User: An exposed glutamate, met by a cluster of binder arginines, marks this site on the FG-GAP repeat protein from Segniliparus rugosus.

Target: MSLLAGAAGAAPCAYAAPLPDCAGLRAPQESGACVLRAADGSGFQARWAGVPERPTTADPDGSWHVHVEVEVFGPDGALRQRVGQDGPKPPYLTPADLDGDGRDELLVAMVYGGAGGNGSAEVWHDGGSGYAEAGEVGLGARPTGWRGVFAVDSHVDAGARALDFYRFEGGEVVGAATVLRPFKDGRCEARLGDIAGLGLTASEAEERFCAEASRAT

Starting minibinder: ETDAEVVRRAVEAAGAGNPPSLDQFRRLIFFIKNREVRRKFRPILKALRLGDAEALDRAIDDALAAAERAGNPEGKEAVLEQRGKIKDYIDNN

This is the structural model for those sequences.
Amino acid sequence: MSLLAGAAGAAPCAYAAPLPDCAGLRAPQESGACVLRAADGSGFQARWAGVPERPTTADPDGSWHVHVEVEVFGPDGALRQRVGQDGPKPPYLTPADLDGDGRDELLVAMVYGGAGGNGSAEVWHDGGSGYAEAGEVGLGARPTGWRGVFAVDSHVDAGARALDFYRFEGGEVVGAATVLRPFKDGRCEARLGDIAGLGLTASEAEERFCAEASRAT
Amino acid sequence: ETDAEVVRRAVEAAGAGNPPSLDQFRRLIFFIKNREVRRKFRPILKALRLGDAEALDRAIDDALAAAERAGNPEGKEAVLEQRGKIKDYIDNN
Repeated sequence: MSLLAGAAGAAPCAYAAPLPDCAGLRAPQESGACVLRAADGSGFQARWAGVPERPTTADPDGSWHVHVEVEVFGPDGALRQRVGQDGPKPPYLTPADLDGDGRDELLVAMVYGGAGGNGSAEVWHDGGSGYAEAGEVGLGARPTGWRGVFAVDSHVDAGARALDFYRFEGGEVVGAATVLRPFKDGRCEARLGDIAGLGLTASEAEERFCAEASRAT
Repeated sequence: ETDAEVVRRAVEAAGAGNPPSLDQFRRLIFFIKNREVRRKFRPILKALRLGDAEALDRAIDDALAAAERAGNPEGKEAVLEQRGKIKDYIDNN
């Protein structure tokens, strides 16, 4: 007595050609592609190319920008979204769970290489119905000890840095406060922005932002 | 500090004839309290970043309309006062 198992033909896997990891790119080329896996098992794939602009009297050599298209894949590998943005330089792409909700934002940095390491990144945020542009922040955005509040530390001048605090409101990045460091006369002050969604008085918010600023080195 | 004062400072910084610090401009935008006005300043930042004078004109028009809807006439005046300087900076850089 023998058991015969029929083999079903395997469907070909229709993945794109192997792409480098976005995290491994140190000097992205003017055109390129890369892959980035998010911490929740979802994946991103980015492609970009330079788009020349026509010469004008004010710019006789012409100018150009970079267009980035990002494909978002679910944990099952299915394409969920295609989003795009423009900027002056090839992108660095970084996933980060900025608000601590277990779902990564995608930071797309296309302005960099400036003095003091300053620049900017667009924040792509999934507020529950897909990724959308939420706003632009400085480079190196990261979560804080305050869930839902993230921060960027940036150079102001030779003697000062700013710690800019952000939150999400209605799917958009809003600036919540700025704290300059070092503290003037050893006293922390927070210049408050939009704190309405935090449920704090101005005095309570300043105290909390200053606590977060004191934790950052 | 009122929204009009913040807008005035942001637009003056952008129109000073030196390259604007995008970080400084972004920080000043945080302090615009009216959400719809603040929202319309983000495309101004993008136009400055890209050096796109036509997009800047459209973004300024949208921000002026938002300031008018919000009853922020001082912010409107500040943007109008600096518009030519910002555009000239882009066209010459």

How do they fit together?

Advisor: All structures and binding outcomes here are computed, not measured. The glutamate is the target's Glu172, which pairs with Arg35, Arg39 and Arg42 on binder helix 3. From helix 2, Arg27 pairs with the target's Asp164, while Phe30 and Phe31 supply aromatic packing.

User: What does R49Y do in the first round?

Advisor: R49Y makes a poorer predicted binder. On helix 3, Arg49 rests against the target's Val111 and forms a salt bridge with its Glu136. Tyrosine finds no lasting partner, which probably explains the loss. The starting design remains the parent, the one each new mutation is made on.

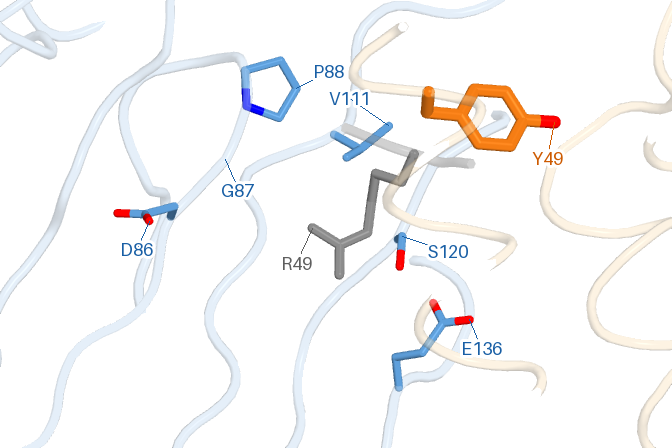
R49Y, with the old side chain gray, the new one orange, and target residues including Val111 and Glu136 blue. Throughout, dashed lines are the polar contacts of just the one model drawn; the text counts only contacts that most of the models share.

User: And R38E, on the same helix?

Advisor: Computed binding drops sharply with R38E. Arg38 forms a salt bridge with the target's Asp194, so glutamate would plausibly bring repulsion. The variant cannot be placed reliably on the target, leaving its contacts unknown.

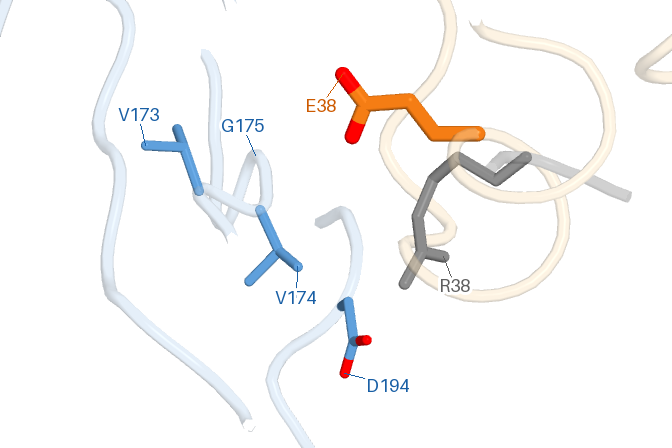
R38E laid onto the parent's pose, with target residues Val173, Val174, Gly175 and Asp194.

User: What about P20F?

Advisor: P20F gives a far better predicted binder and becomes the parent. Pro20, on helix 2, has no stable contact, whereas phenylalanine lies against the target's Ala115 and its stretch from His155 to Ala158. The large ring probably buries surface that proline cannot reach. The pose also shifts, and binder Gln24 gains a hydrogen bond to the target's His155 backbone.

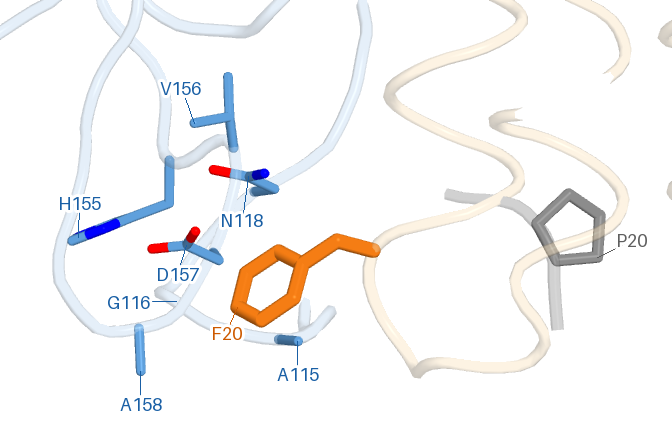
P20F, with the old binder laid onto the new pose, beside target residues Ala115 and His155 through Ala158.

User: How does R38W fare?

Advisor: The modelled interaction gets much weaker with R38W. In the shifted pose, binder Arg38 pairs with the target's Glu172. Tryptophan still touches that glutamate but offers no opposite charge, suggesting that bulk cannot replace the salt bridge.

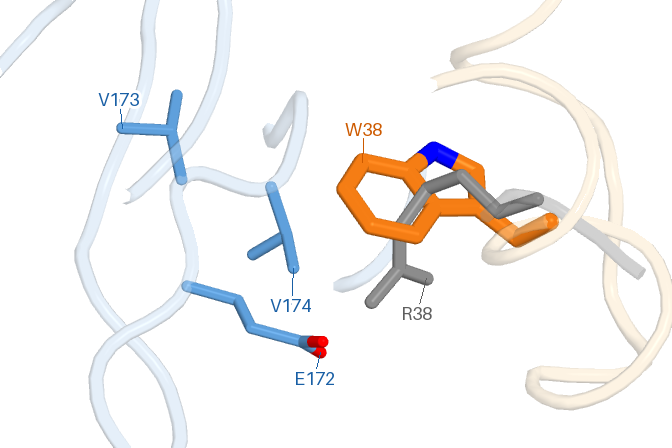
R38W with target residues Glu172, Val173 and Val174.

User: What happens with F30L?

Advisor: F30L leaves computed binding about level, so the parent stays. On helix 2, leucine gives up the ring's contacts with the target's Gly135 and Glu136 but keeps those with Val137, Tyr166 and Val173. The hydrogen bond between its backbone and that of target Gly175 also survives, so the ring appears dispensable.

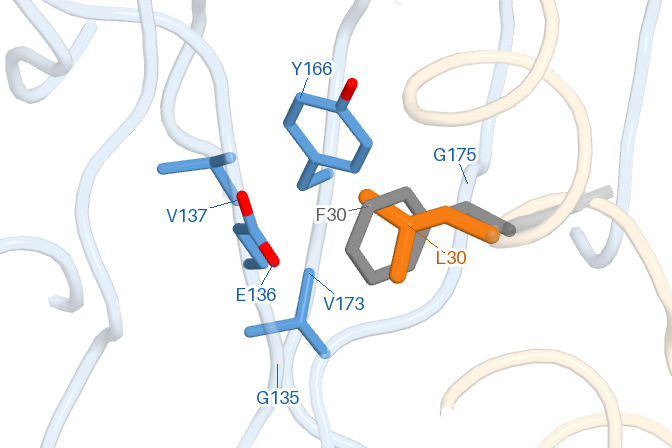
F30L with target residues including Val137, Tyr166, Val173 and Gly175.

User: And R27Y?

Advisor: Computed binding goes down with R27Y. Tyrosine sits against the target's Asp164 and Thr178 and hydrogen bonds to its Arg191, but the salt bridge to Asp164 disappears, as do contacts from binder Gln24. The gains apparently fail to cover those losses.

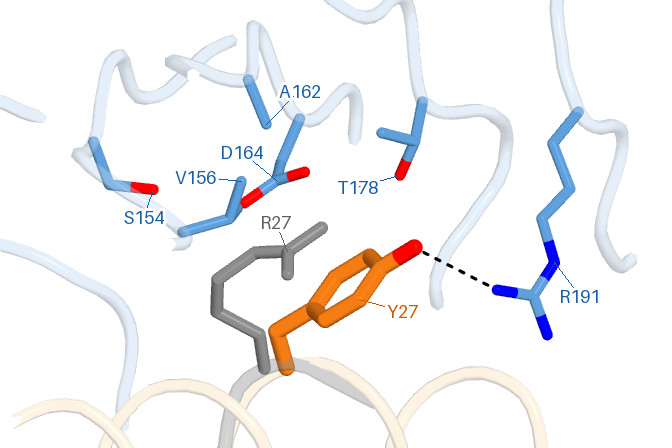
R27Y with target residues including Asp164, Thr178 and Arg191.

User: What does R27T do?

Advisor: R27T is a far poorer predicted binder than the parent. Threonine hydrogen bonds to the target's Asp164, but a neutral hydroxyl is probably a weak substitute for arginine's charge beside a carboxylate.

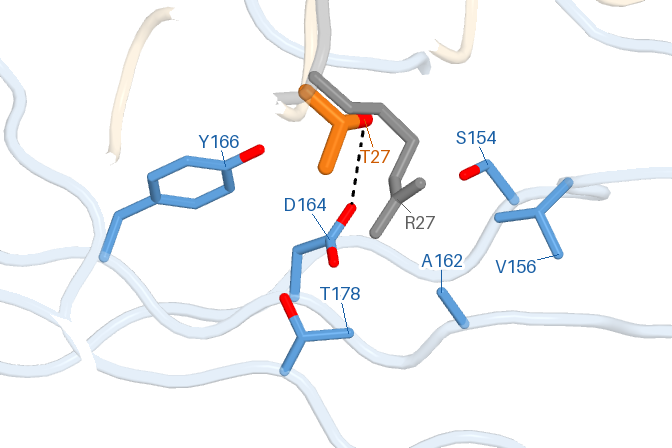
R27T with target residues including Val156, Asp164 and Tyr166.

User: And R27S?

Advisor: R27S weakens the modelled interaction, so Arg27 stays. Serine likewise trades the salt bridge with target Asp164 for a hydrogen bond. Lost charge pairing fits all three replacements, though the contacts do not clearly explain why threonine costs most.

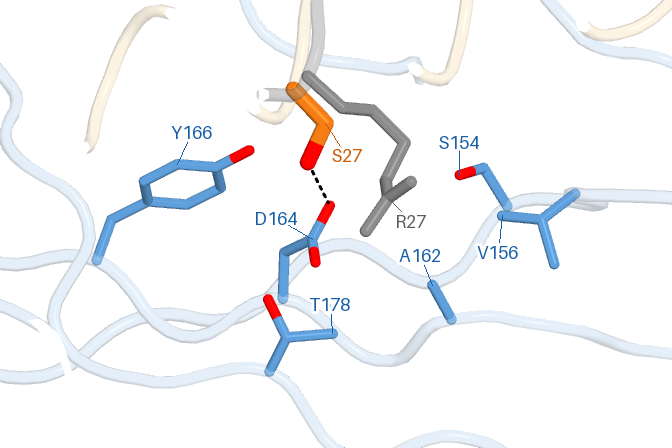
R27S with target residues including Ser154, Val156 and Asp164.

User: What comes of R49Q?

Advisor: Computed binding goes up with R49Q, making P20F+R49Q the parent. Arginine's salt bridge with target Glu136 and hydrogen bond to target Ser120 give way to a hydrogen bond with Glu136 and packing against target Val111. Binder residues Phe31, Lys46 and Leu50 also gain contacts. Unlike tyrosine in the earlier pose, glutamine keeps Glu136 engaged, so a flexible hydrogen bond donor may be enough here.

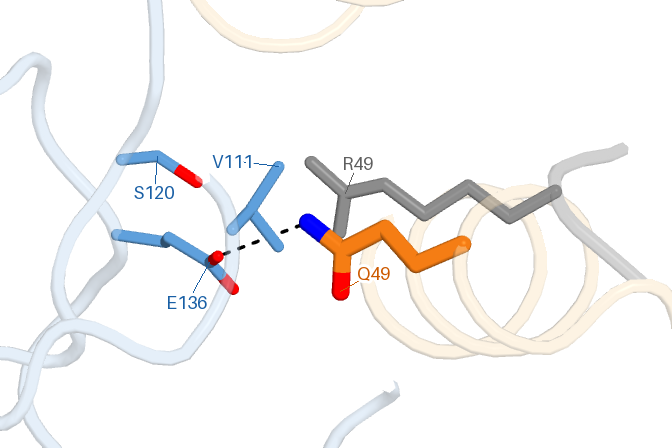
R49Q with target residues Val111, Ser120 and Glu136.

User: How about F20Y?

Advisor: With F20Y, the modelled interaction is essentially unchanged, and Phe20 is kept. Either ring lies against the target's Ala115, His155, Val156 and Asp157, which suggests that the aromatic surface does the work and the hydroxyl adds little.

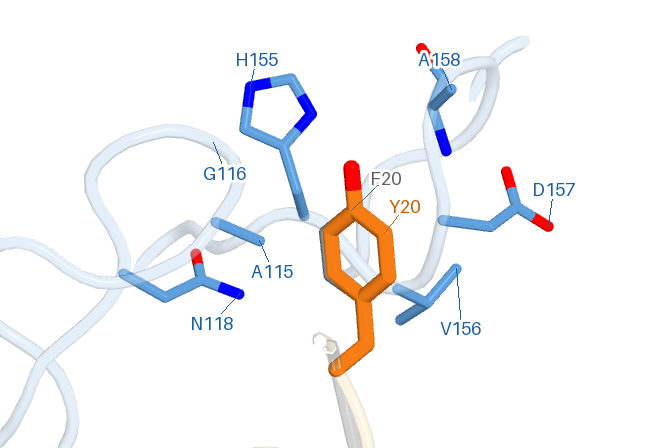
F20Y with target residues including Ala115, His155, Val156 and Asp157.

User: What does the round with R35N show?

Advisor: R35N is about as good a predicted binder as the parent and is not carried forward. On helix 3, Arg35 pairs with target Glu172 and hydrogen bonds to the backbone of target Gly170, while asparagine holds neither. Binder Arg38 and Arg39 also pair with Glu172, perhaps making Arg35 redundant.

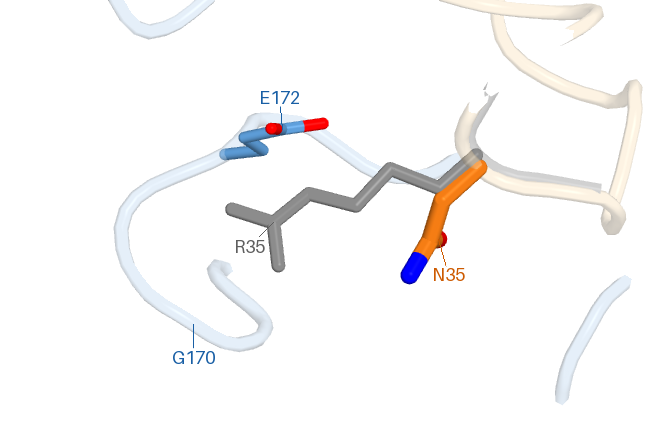
R35N with target residues Gly170 and Glu172.

User: And R26Y?

Advisor: R26Y sends computed binding far down. Arg26, on helix 2, lies along the target's Glu136 and Val137, whereas tyrosine touches its Ser120 instead. A flexible, positive side chain probably suits this acidic stretch better than a rigid ring, although Arg26 shows no salt bridge.

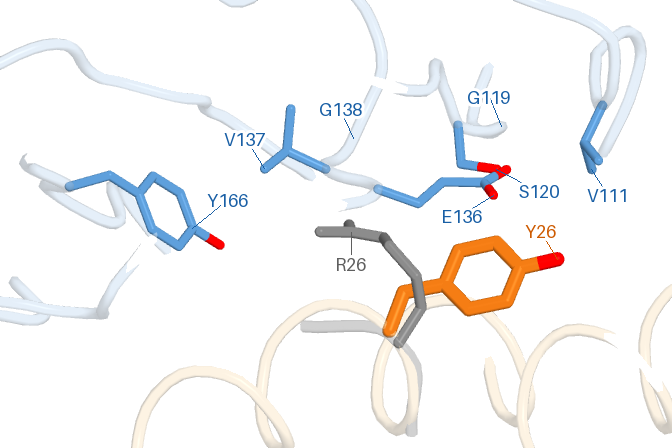
R26Y with target residues including Ser120, Glu136 and Val137.

User: What is the effect of F30E?

Advisor: Computed binding holds roughly steady with F30E, and the parent stays. Glutamate exchanges the ring's packing for contact with target Tyr166 and a hydrogen bond to the backbone of target Glu136. As with leucine, the backbone bond to target Gly175 persists, which may explain why such different side chains are tolerated.

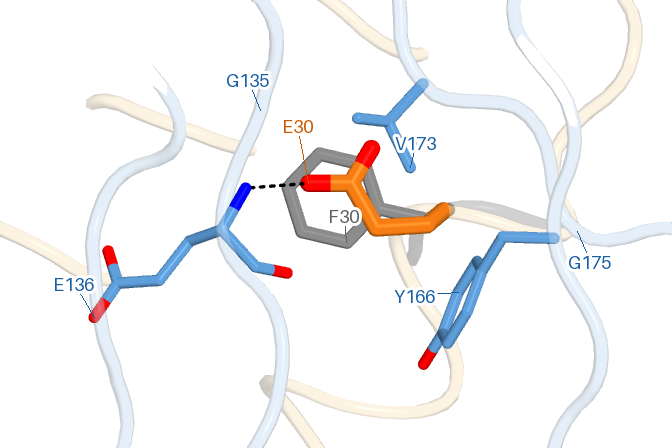
F30E with target residues including Glu136, Tyr166 and Gly175.

User: What about I90Y?

Advisor: I90Y makes no real difference to the modelled interaction and is set aside. Ile90, on helix 5, only grazes the target's Thr57, and tyrosine makes no consistent contact, so little seems to be at stake.

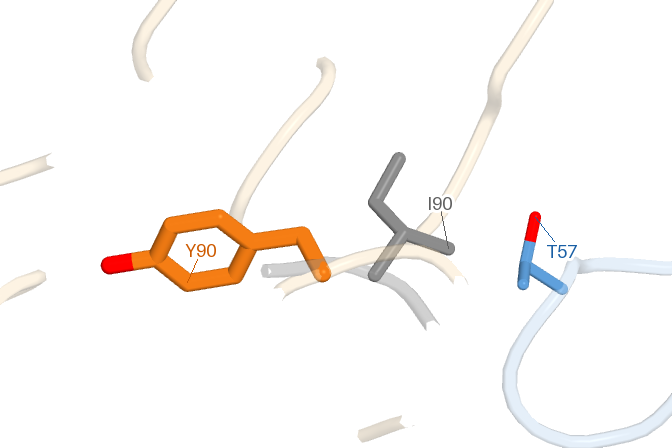
I90Y with target residue Thr57.

User: How does R38V fare?

Advisor: R38V yields a much poorer predicted binder. Short, nonpolar valine loses the salt bridge to target Glu172 and finds nothing else, while binder Arg35 stops packing against that glutamate. With the glutamate and tryptophan results, this points to a need for reach and positive charge.

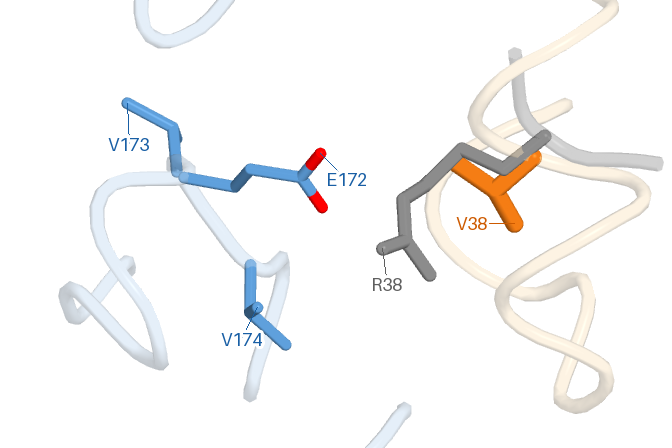
R38V with target residues Glu172, Val173 and Val174.

User: And D91N?

Advisor: D91N leaves computed binding about where it is, so the parent stands. Asp91, on helix 5, just brushes the target's Thr57, and asparagine has no settled contact. This charge probably lies too far out to matter.

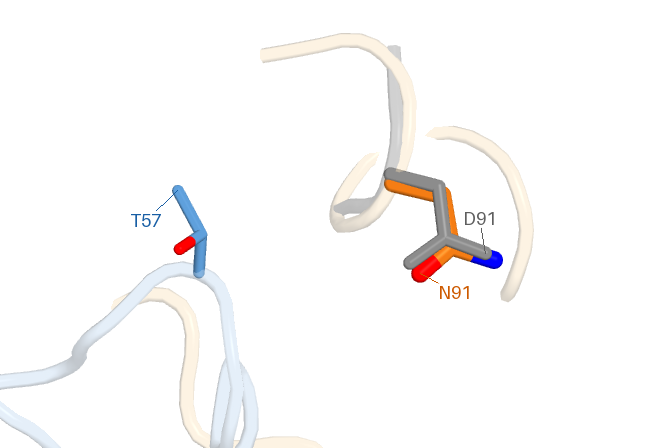
D91N with target residue Thr57.

User: Which design comes out best overall?

Advisor: P20F+R49Q does. It is a far better predicted binder than the start, with a confidently modelled interface.

Final sequence: ETDAEVVRRAVEAAGAGNPFSLDQFRRLIFFIKNREVRRKFRPILKALQLGDAEALDRAIDDALAAAERAGNPEGKEAVLEQRGKIKDYIDNN

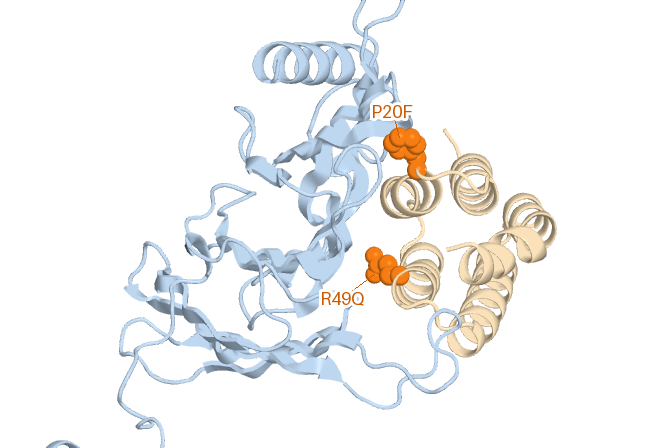
The whole final complex, with the target pale blue, the binder pale orange and the P20F+R49Q side chains as orange spheres.

User: What does this target want from a binder?

Advisor: The predictions favor an aromatic ring at binder position 20, either phenylalanine or tyrosine, against the target's Ala115 and His155 through Asp157. They also favor arginine at binder positions 26, 27 and 38, facing the target's Glu136, Asp164 and Glu172 respectively. At binder position 49, glutamine is preferred, hydrogen bonding to target Glu136 beside Val111.

Not every contact carries equal weight in the models: binder positions 30 and 35 tolerate the replacements tried, as do the peripheral 90 and 91. The predictions argue against tyrosine at 26 or 49, against uncharged residues at 27 or 38, and against reversing the charge at 38.